A tryptophan in a loop near the end of the chain, the second of an adjacent pair, is the landmark of this site on a CENP-V/GFA domain-containing protein. The binder is a nanobody. Every structure here is computed, and every verdict on binding is drawn from those models without measurement.

Target sequence: MKKTHKGSCHCGRIRFEVDIDLEAGTSRCNCSYCSKLRYWGASVKPEDFRLMCEEAGIGDYQFGTMSGHHRFCTACGVTPYGHGYVEEIGGAFVSINVACLDGVDPAEFAALPIQYMDGLHNNWWNAPAETRHM

Starting nanobody: QVQLVESGGGVVQPGRSLRLSCAASGFTFRGSAEGWYRQAPGKQRELVASIFSANDDTNYADSVKGRFTISRDNSKNTMYLQMNSLKPEDTAVYYCAKIFLLGSGFSYTYWGQGTQVTVSS

Predicted structure:
């Protein structure tokens, strides 16, 4: 069931709200960027995401095709969300870092379904052989 | 072992309805997005409808809004497209797809083989 969740970076400078049903699925990828961050993502449409802070102090990292925007706190370094554009889903989307959601019961986090993607081997529809470190 | 299989296509008269099904095996309709696309002869493949796994938000092409409805049944690992009030302009090969969204901002799309829909009198 879709709920409003609050999320933040470690120091609290970046804050957001998101309307999301975490039971519908989350994802992790072993690509070069996600593996270093250990990013735990879930994607929504922009109208379901609300930034609750000023944009000053939010860094923006892009790489490769420069299509994705990875937003991080310039004070504490945490990456609470990102956004991108994919025509196949109707355009813009926002990816939130599930680990940055506040007030979620640990048992709820542990039970969330995760889609593992083997981006390192360009095999996106399959989980990597090893996922325990992700 | 990954497979997407479309069914439910056919020849129908204008104004009638069809329901397309897309059964997935080797992966689930969770964690990203999925959708229906179509390609008419001599045209590029276009988005018809998509749905986000995380909140069931949907997107529709303007040409099908109010007539087509995308849905899914995760217990059957199957996605559907209900097509009402069909027009000759809806004639195309319809493809289902799973869209893998990456935290890096990239995506990858896994395509089914397609099913023909023909709307003619």
């Amino acid at each position: 069931m879709k709920k409003t969740h609050k999320g933040s970076c470690h120091c609290g400078r970046i804050r957001f709200e998101v309307d999301i049903d975490l039971e519908a699925g989350t994802s992790r990828c072993n690509c070069s960027y996600c593996s270093k961050l250990r990013y735990w993502g879930a994607s929504v449409k922009p109208e379901d995401f609300r930034l609750m802070c000023e944009e000053a102090g939010i860094g923006d990292y892009q790489f490769g095709t420069m299509s994705g925007h990875h937003r991080f706190c310039t004070a504490c370094g945490v990456t609470p969300y990102g956004h991108g554009y994919v025509e196949e889903i109707g355009g813009a989307f926002v990816s939130i870092n599930v680990a940055c959601l506040d007030g979620v019961d640990p048992a709820e986090f542990a039970a969330l379904p995760i889609q593992y993607m083997d981006g390192l081997h360009n095999n996106w529809w399959n989980a990597p052989a090893e996922t325990r470190h992700m | 072992q990954v497979q997407l299989v479309e069914s439910g296509g056919g020849v129908v008269q204008p104004g009638r309805s069809l329901r397309l099904s897309c059964a997935a095996s080797g992966f689930t309709f969770r964690g990203s997005a999925e959708g229906w696309y179509r390609q008419a002869p001599g045209k590029q493949r276009e988005l018809v409808a998509s749905i986000f796994s995380a909140n069931d938000d949907t997107n529709y092409a303007d040409s099908v809004k109010g007539r087509f409805t995308i849905s899914r049944d995760n217990s059957k690992n199957t996605m559907y497209l209900q097509m009402n009030s069909l027009k000759p302009e809806d004639t195309a090969v319809y493809y289902c797809a799973k869209i893998f969204l990456l935290g890096s901002g990239f995506s990858y799309t896994y395509w089914g083989q397609g099913t023909q829909v023909t709307v003619s009198s």

Numbering runs sequentially along each chain, with no antibody scheme, and all replacements are in the binder. At the start, binder V2, F100, Y108 and Y110 surround that tryptophan, target W125. CDR3 also reaches target F63, H70 and V86, while CDR2 lies against target S43, V44 and K45.

## Positions 54 and 106

What happens with A54D in CDR2 and F106Y in CDR3?

Predicted affinity is lower. Originally A54 sits against target I20 and D21, and F106 against target F63, G64 and T65. An aspartate might be repelled by target D21, but the candidate cannot be placed reliably enough to tell.

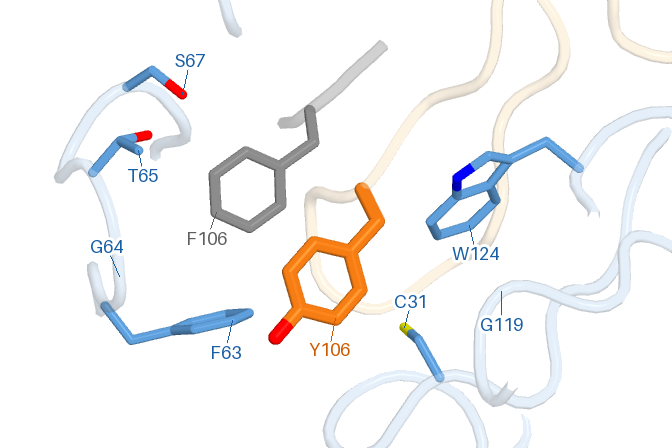
F106Y laid onto the earlier pose, with the old side chain gray, the new one orange, and target residues including F63, G64 and T65 blue. These views use one predicted model apiece and draw its polar contacts as dashes; only those that persist from model to model count as bonds in the text.

## Positions 30 and 101

How does R30S in CDR1 fare with L101P in CDR3?

This candidate is predicted to bind more weakly. In the starting design, R30 touches target P113, and L101 nestles among target V86, I89 and F93. Proline could reduce that hydrophobic contact and constrain the loop, although the new pose is uncertain.

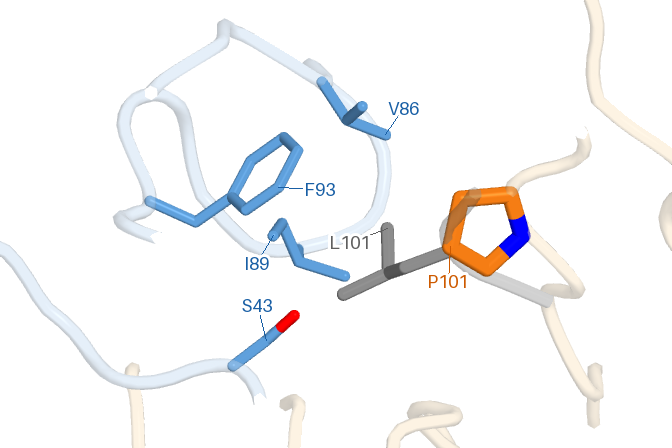
L101P laid onto the earlier pose, near target V86, I89 and F93.

## Positions 55 and 99

What about N55Y in CDR2 with I99N in CDR3?

Predicted affinity is far lower. N55 hydrogen-bonds to target D48, and I99 rests on target I89. The replacements put a bulky ring at a polar contact and an amide at a hydrophobic one. Either could be costly, and no dependable pose emerges to show which.

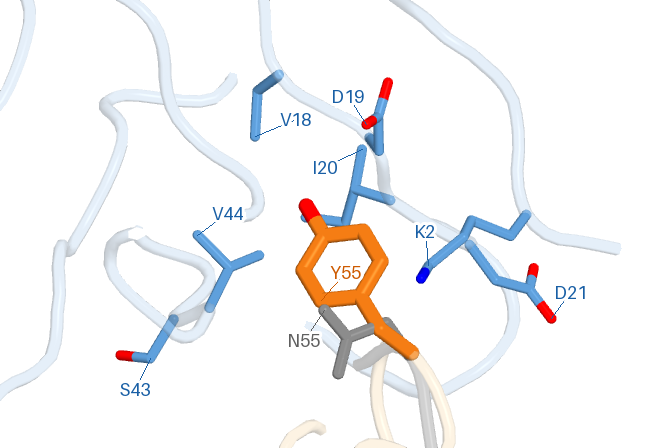
N55Y laid onto the earlier pose, near target K2, D19 and D21.

## Positions 99 and 104

What do I99Y and S104T do in CDR3?

They lower predicted affinity, so the start remains the working design. I99 meets target I89, while S104 meets target F63 and H70. Larger side chains may crowd these spots, but their placement is unresolved.

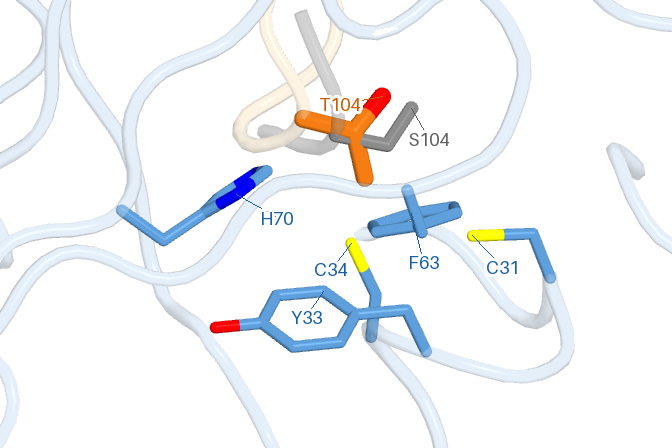
S104T with target Y33, F63 and H70.

## Positions 103 and 108

How does CDR3 respond to G103I and Y108E?

The candidate is predicted to bind more tightly and becomes the working design. G103 offers only a backbone hydrogen bond to target H70. I103 keeps it and adds side-chain contact with target Y33, C34, Y39 and H70. E108 stays against target W124 but gives up the tyrosine's contact with target W125. Filling the largely aromatic pocket plausibly explains the gain, though neither replacement is tested alone.

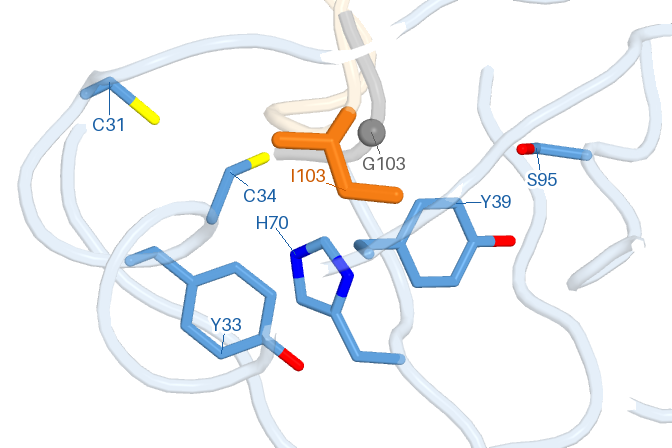
G103I among target Y33, C34, Y39 and H70.

## Positions 50 and 108

What follows from S50N in CDR2 and E108V in CDR3?

Binding is predicted to be weaker. The hydrogen bond from position 50 moves along the target backbone from E88 to I89, and binder L47 loses contact with target E88. V108 reaches both target tryptophans, yet that extra contact is not enough to favor the pair.

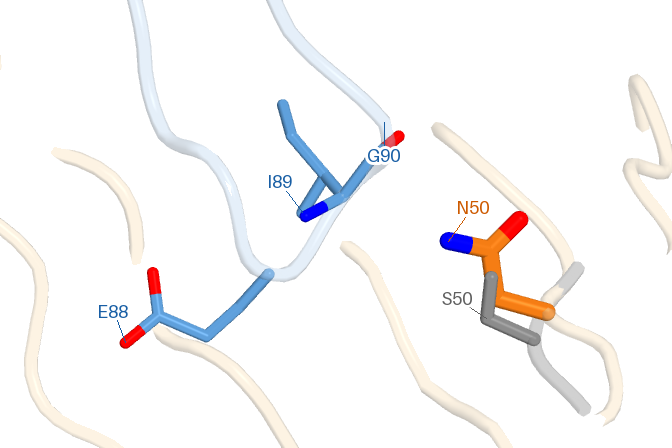
S50N beside target E88, I89 and G90.

## Positions 28 and 109

Where do T28I in CDR1 and T109S in CDR3 leave the design?

Its predicted affinity is lower. Before and after, position 28 only grazes target Q115, and position 109 target W125. These faint contacts do not explain the result.

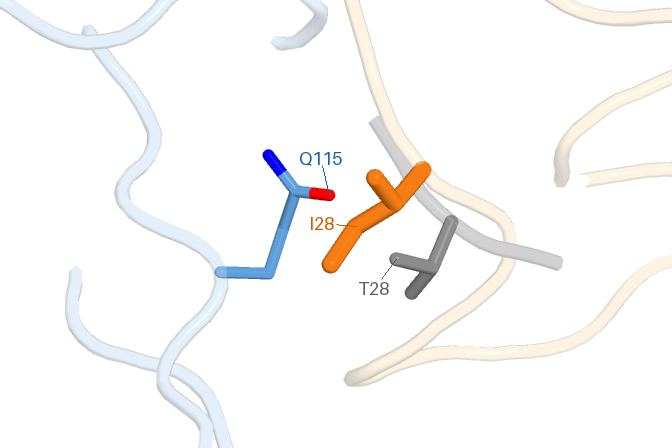
T28I near target Q115.

## Leucine and lysine in CDR3

What is the effect of I103L with E108K?

Predicted affinity is about the same, and the working design keeps I103 and E108. Leucine preserves the pocket contacts and the backbone bond to target H70, while lysine lies against target W124 as glutamate does. Unless opposing effects cancel, neither the branching at 103 nor the sign of the charge at 108 seems critical.

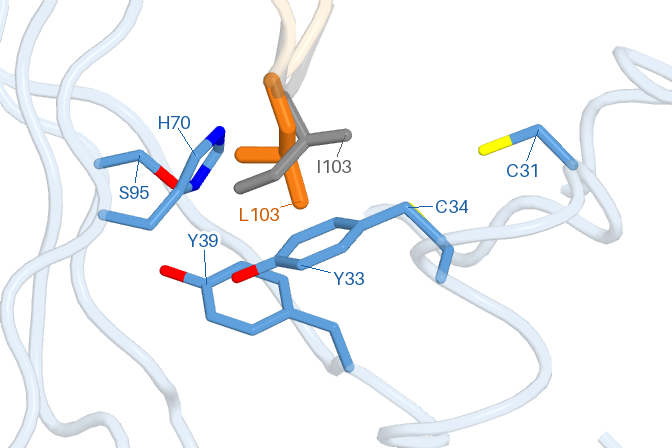
I103L among target Y33, C34, Y39 and H70.

## Position 110

What does Y110D do at the end of CDR3?

The nanobody is predicted to bind more weakly. Tyrosine lies against target W125, which aspartate scarcely reaches. This lone replacement suggests that the broad tryptophan ring is better served by an aromatic partner than by a short, charged one.

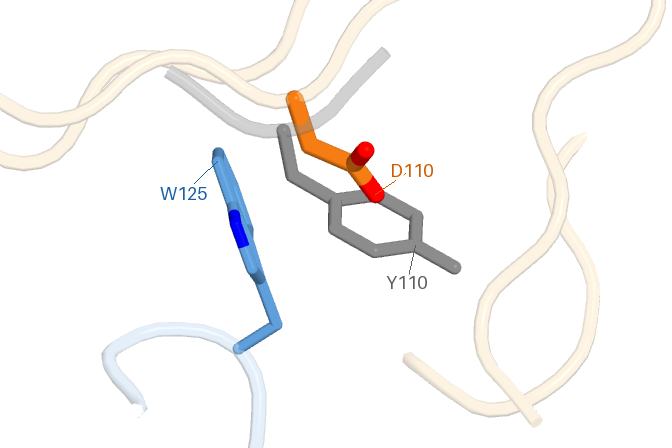
Y110D beside target W125.

## Positions 101 and 105

How do two CDR3 acids, L101D and G105E, compare with the working design?

Predicted affinity is much lower. The pose shifts, and position 101 leaves target V86, I89 and F93 for target M117 and W124. E105 contacts target F63 and hydrogen-bonds to target T65, whereas glycine only skims the surface. A charge probably suits leucine's hydrophobic patch poorly, though either replacement could drive the shift.

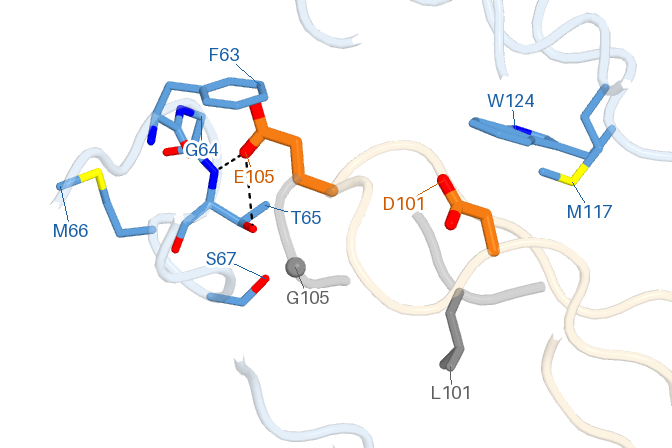
G105E and L101D, with the old binder laid onto the new pose, near target F63, T65, M117 and W124.

## Positions 30 and 52

What if R30S in CDR1 accompanies F52W in CDR2?

Weaker binding is predicted. Serine loses arginine's hydrogen bond to the backbone of target E23 and most of its contact with target A24. W52 retains target S43, V44, K45 and I89 and adds target F93. The cost could lie in the lost arginine contacts or in the larger ring.

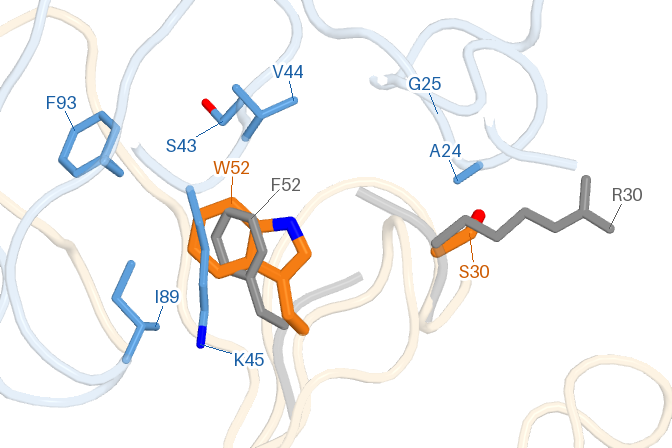
F52W and R30S with target A24, S43, K45, I89 and F93.

## Positions 100 and 104

How do F100W and S104L fare together in CDR3?

Together they lower predicted affinity. W100 keeps target M117 and W125 but loses target Q115. L104 gains target Y33 and F63, while neighboring I103 loses both target Y33 and its backbone bond to target H70. The adjacent side chains may be competing for room.

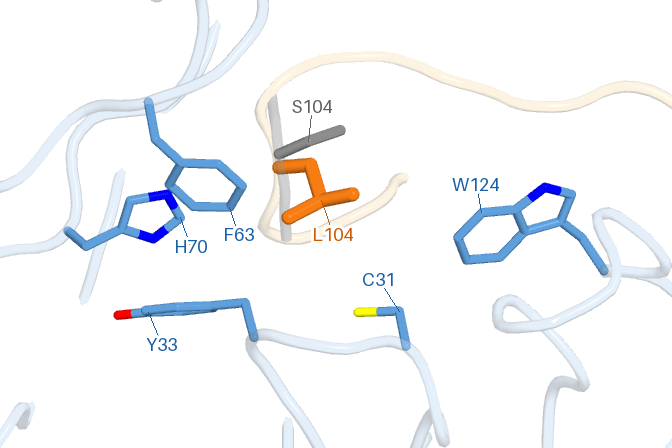
S104L near target Y33, F63 and H70.

## Position 106

What comes of F106T alone in CDR3?

Predicted affinity is higher, and T106 joins the working design. Going into this comparison, F106 only brushes target S67 and V86, and threonine sits just as lightly near these and target T65. Contacts do not account for the gain, though a small polar residue may suit the spot better than an underused hydrophobic ring.

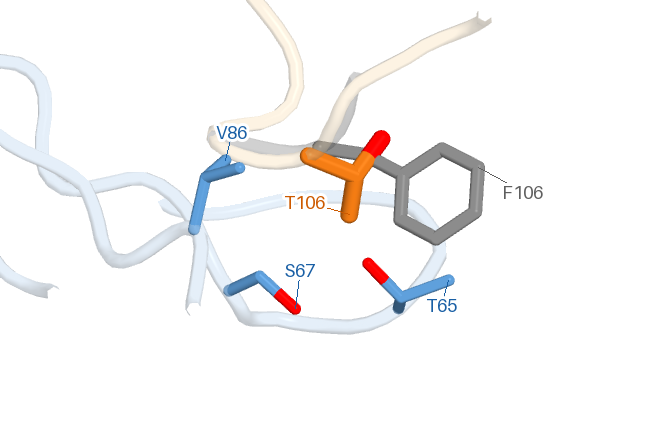
F106T near target T65, S67 and V86.

## Position 107

How does S107R in CDR3 compare?

Predicted affinity is essentially unchanged, so S107 stays. Arginine keeps the contact with target V86 and adds a salt bridge to target E88. The cost of shedding water and ordering a long side chain may offset that attraction.

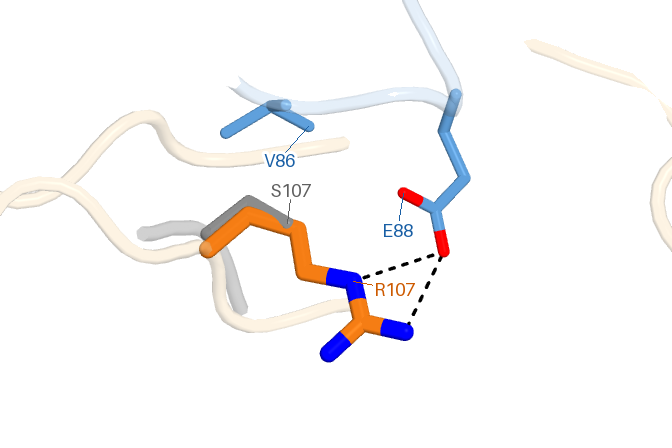
S107R beside target V86 and E88.

## Positions 53 and 103

What happens when S53G in CDR2 joins I103Q in CDR3?

This candidate is predicted to bind more tightly, and both replacements are carried forward. Q103 retains target Y33, C34 and H70, backbone bond included, and trades target Y39 for F63. G53 has little contact of its own, but neighboring A54 now touches target I20 and forms a backbone hydrogen bond with target S43. Glycine may let CDR2 settle, though the credit cannot be divided.

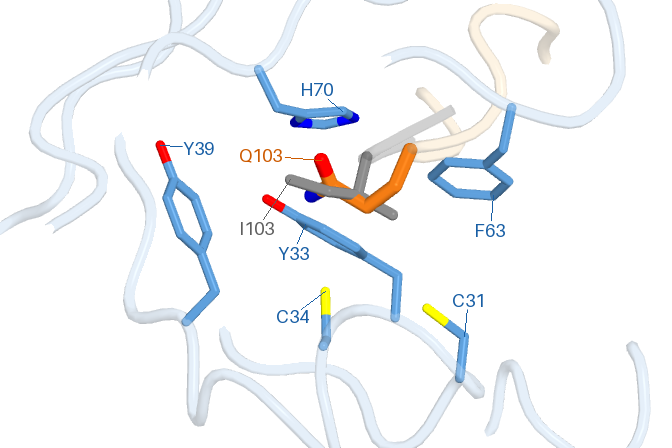
I103Q among target Y33, C34, Y39, F63 and H70.

## Position 55

What does one extra methylene, N55Q, do in CDR2?

It lowers predicted affinity. Asparagine hydrogen-bonds to target D48 and the backbones of target D19 and D21. Glutamine still touches target K2 but keeps only the bond to target D19, and binder A54 loses its hold on target I20 and S43. The amide's reach appears to matter here.

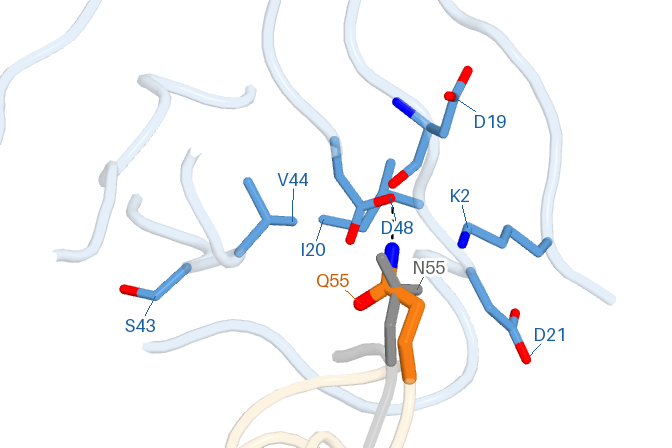
N55Q near target K2, D19, D21 and D48.

## The overall picture

The best design in the series carries S53G, G103Q, F106T and Y108E, and is predicted to bind far more tightly than the start.

Its sequence: QVQLVESGGGVVQPGRSLRLSCAASGFTFRGSAEGWYRQAPGKQRELVASIFGANDDTNYADSVKGRFTISRDNSKNTMYLQMNSLKPEDTAVYYCAKIFLLQSGTSETYWGQGTQVTVSS

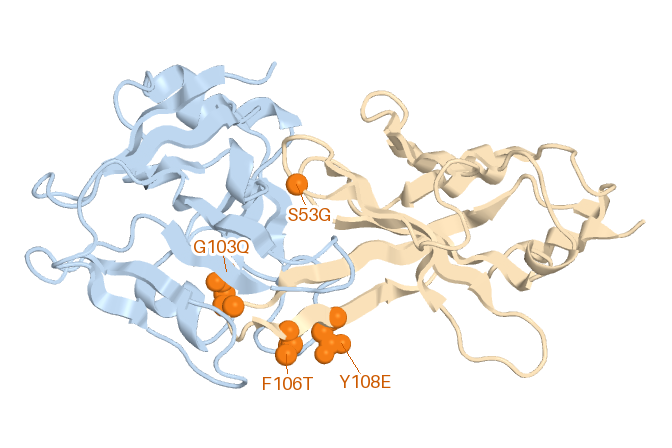
The whole final complex, with the target pale blue, the binder pale orange and side chains that differ from the start as orange spheres.

What does this target want from a binder?

The predictions favor aromatic side chains at binder positions 100 and 110 against target W125, with the clearest evidence for Y110. They also favor retaining F52 and L101 at the hydrophobic patch of target V86, I89 and F93, although these are only varied in pairs. At 103, isoleucine, leucine and glutamine all occupy the pocket while keeping the backbone bond to target H70, so fit seems more important than strict hydrophobicity. In CDR2, the favored arrangement is small residues at 53 and 54 followed by asparagine at 55. Threonine is preferred to phenylalanine at 106.

The predictions disfavor aspartate at 110 and a longer amide at 55. Paired replacements also caution against proline or aspartate at 101, replacing I99, and extra bulk at 104. An added contact, even a salt bridge, does not by itself ensure higher predicted affinity.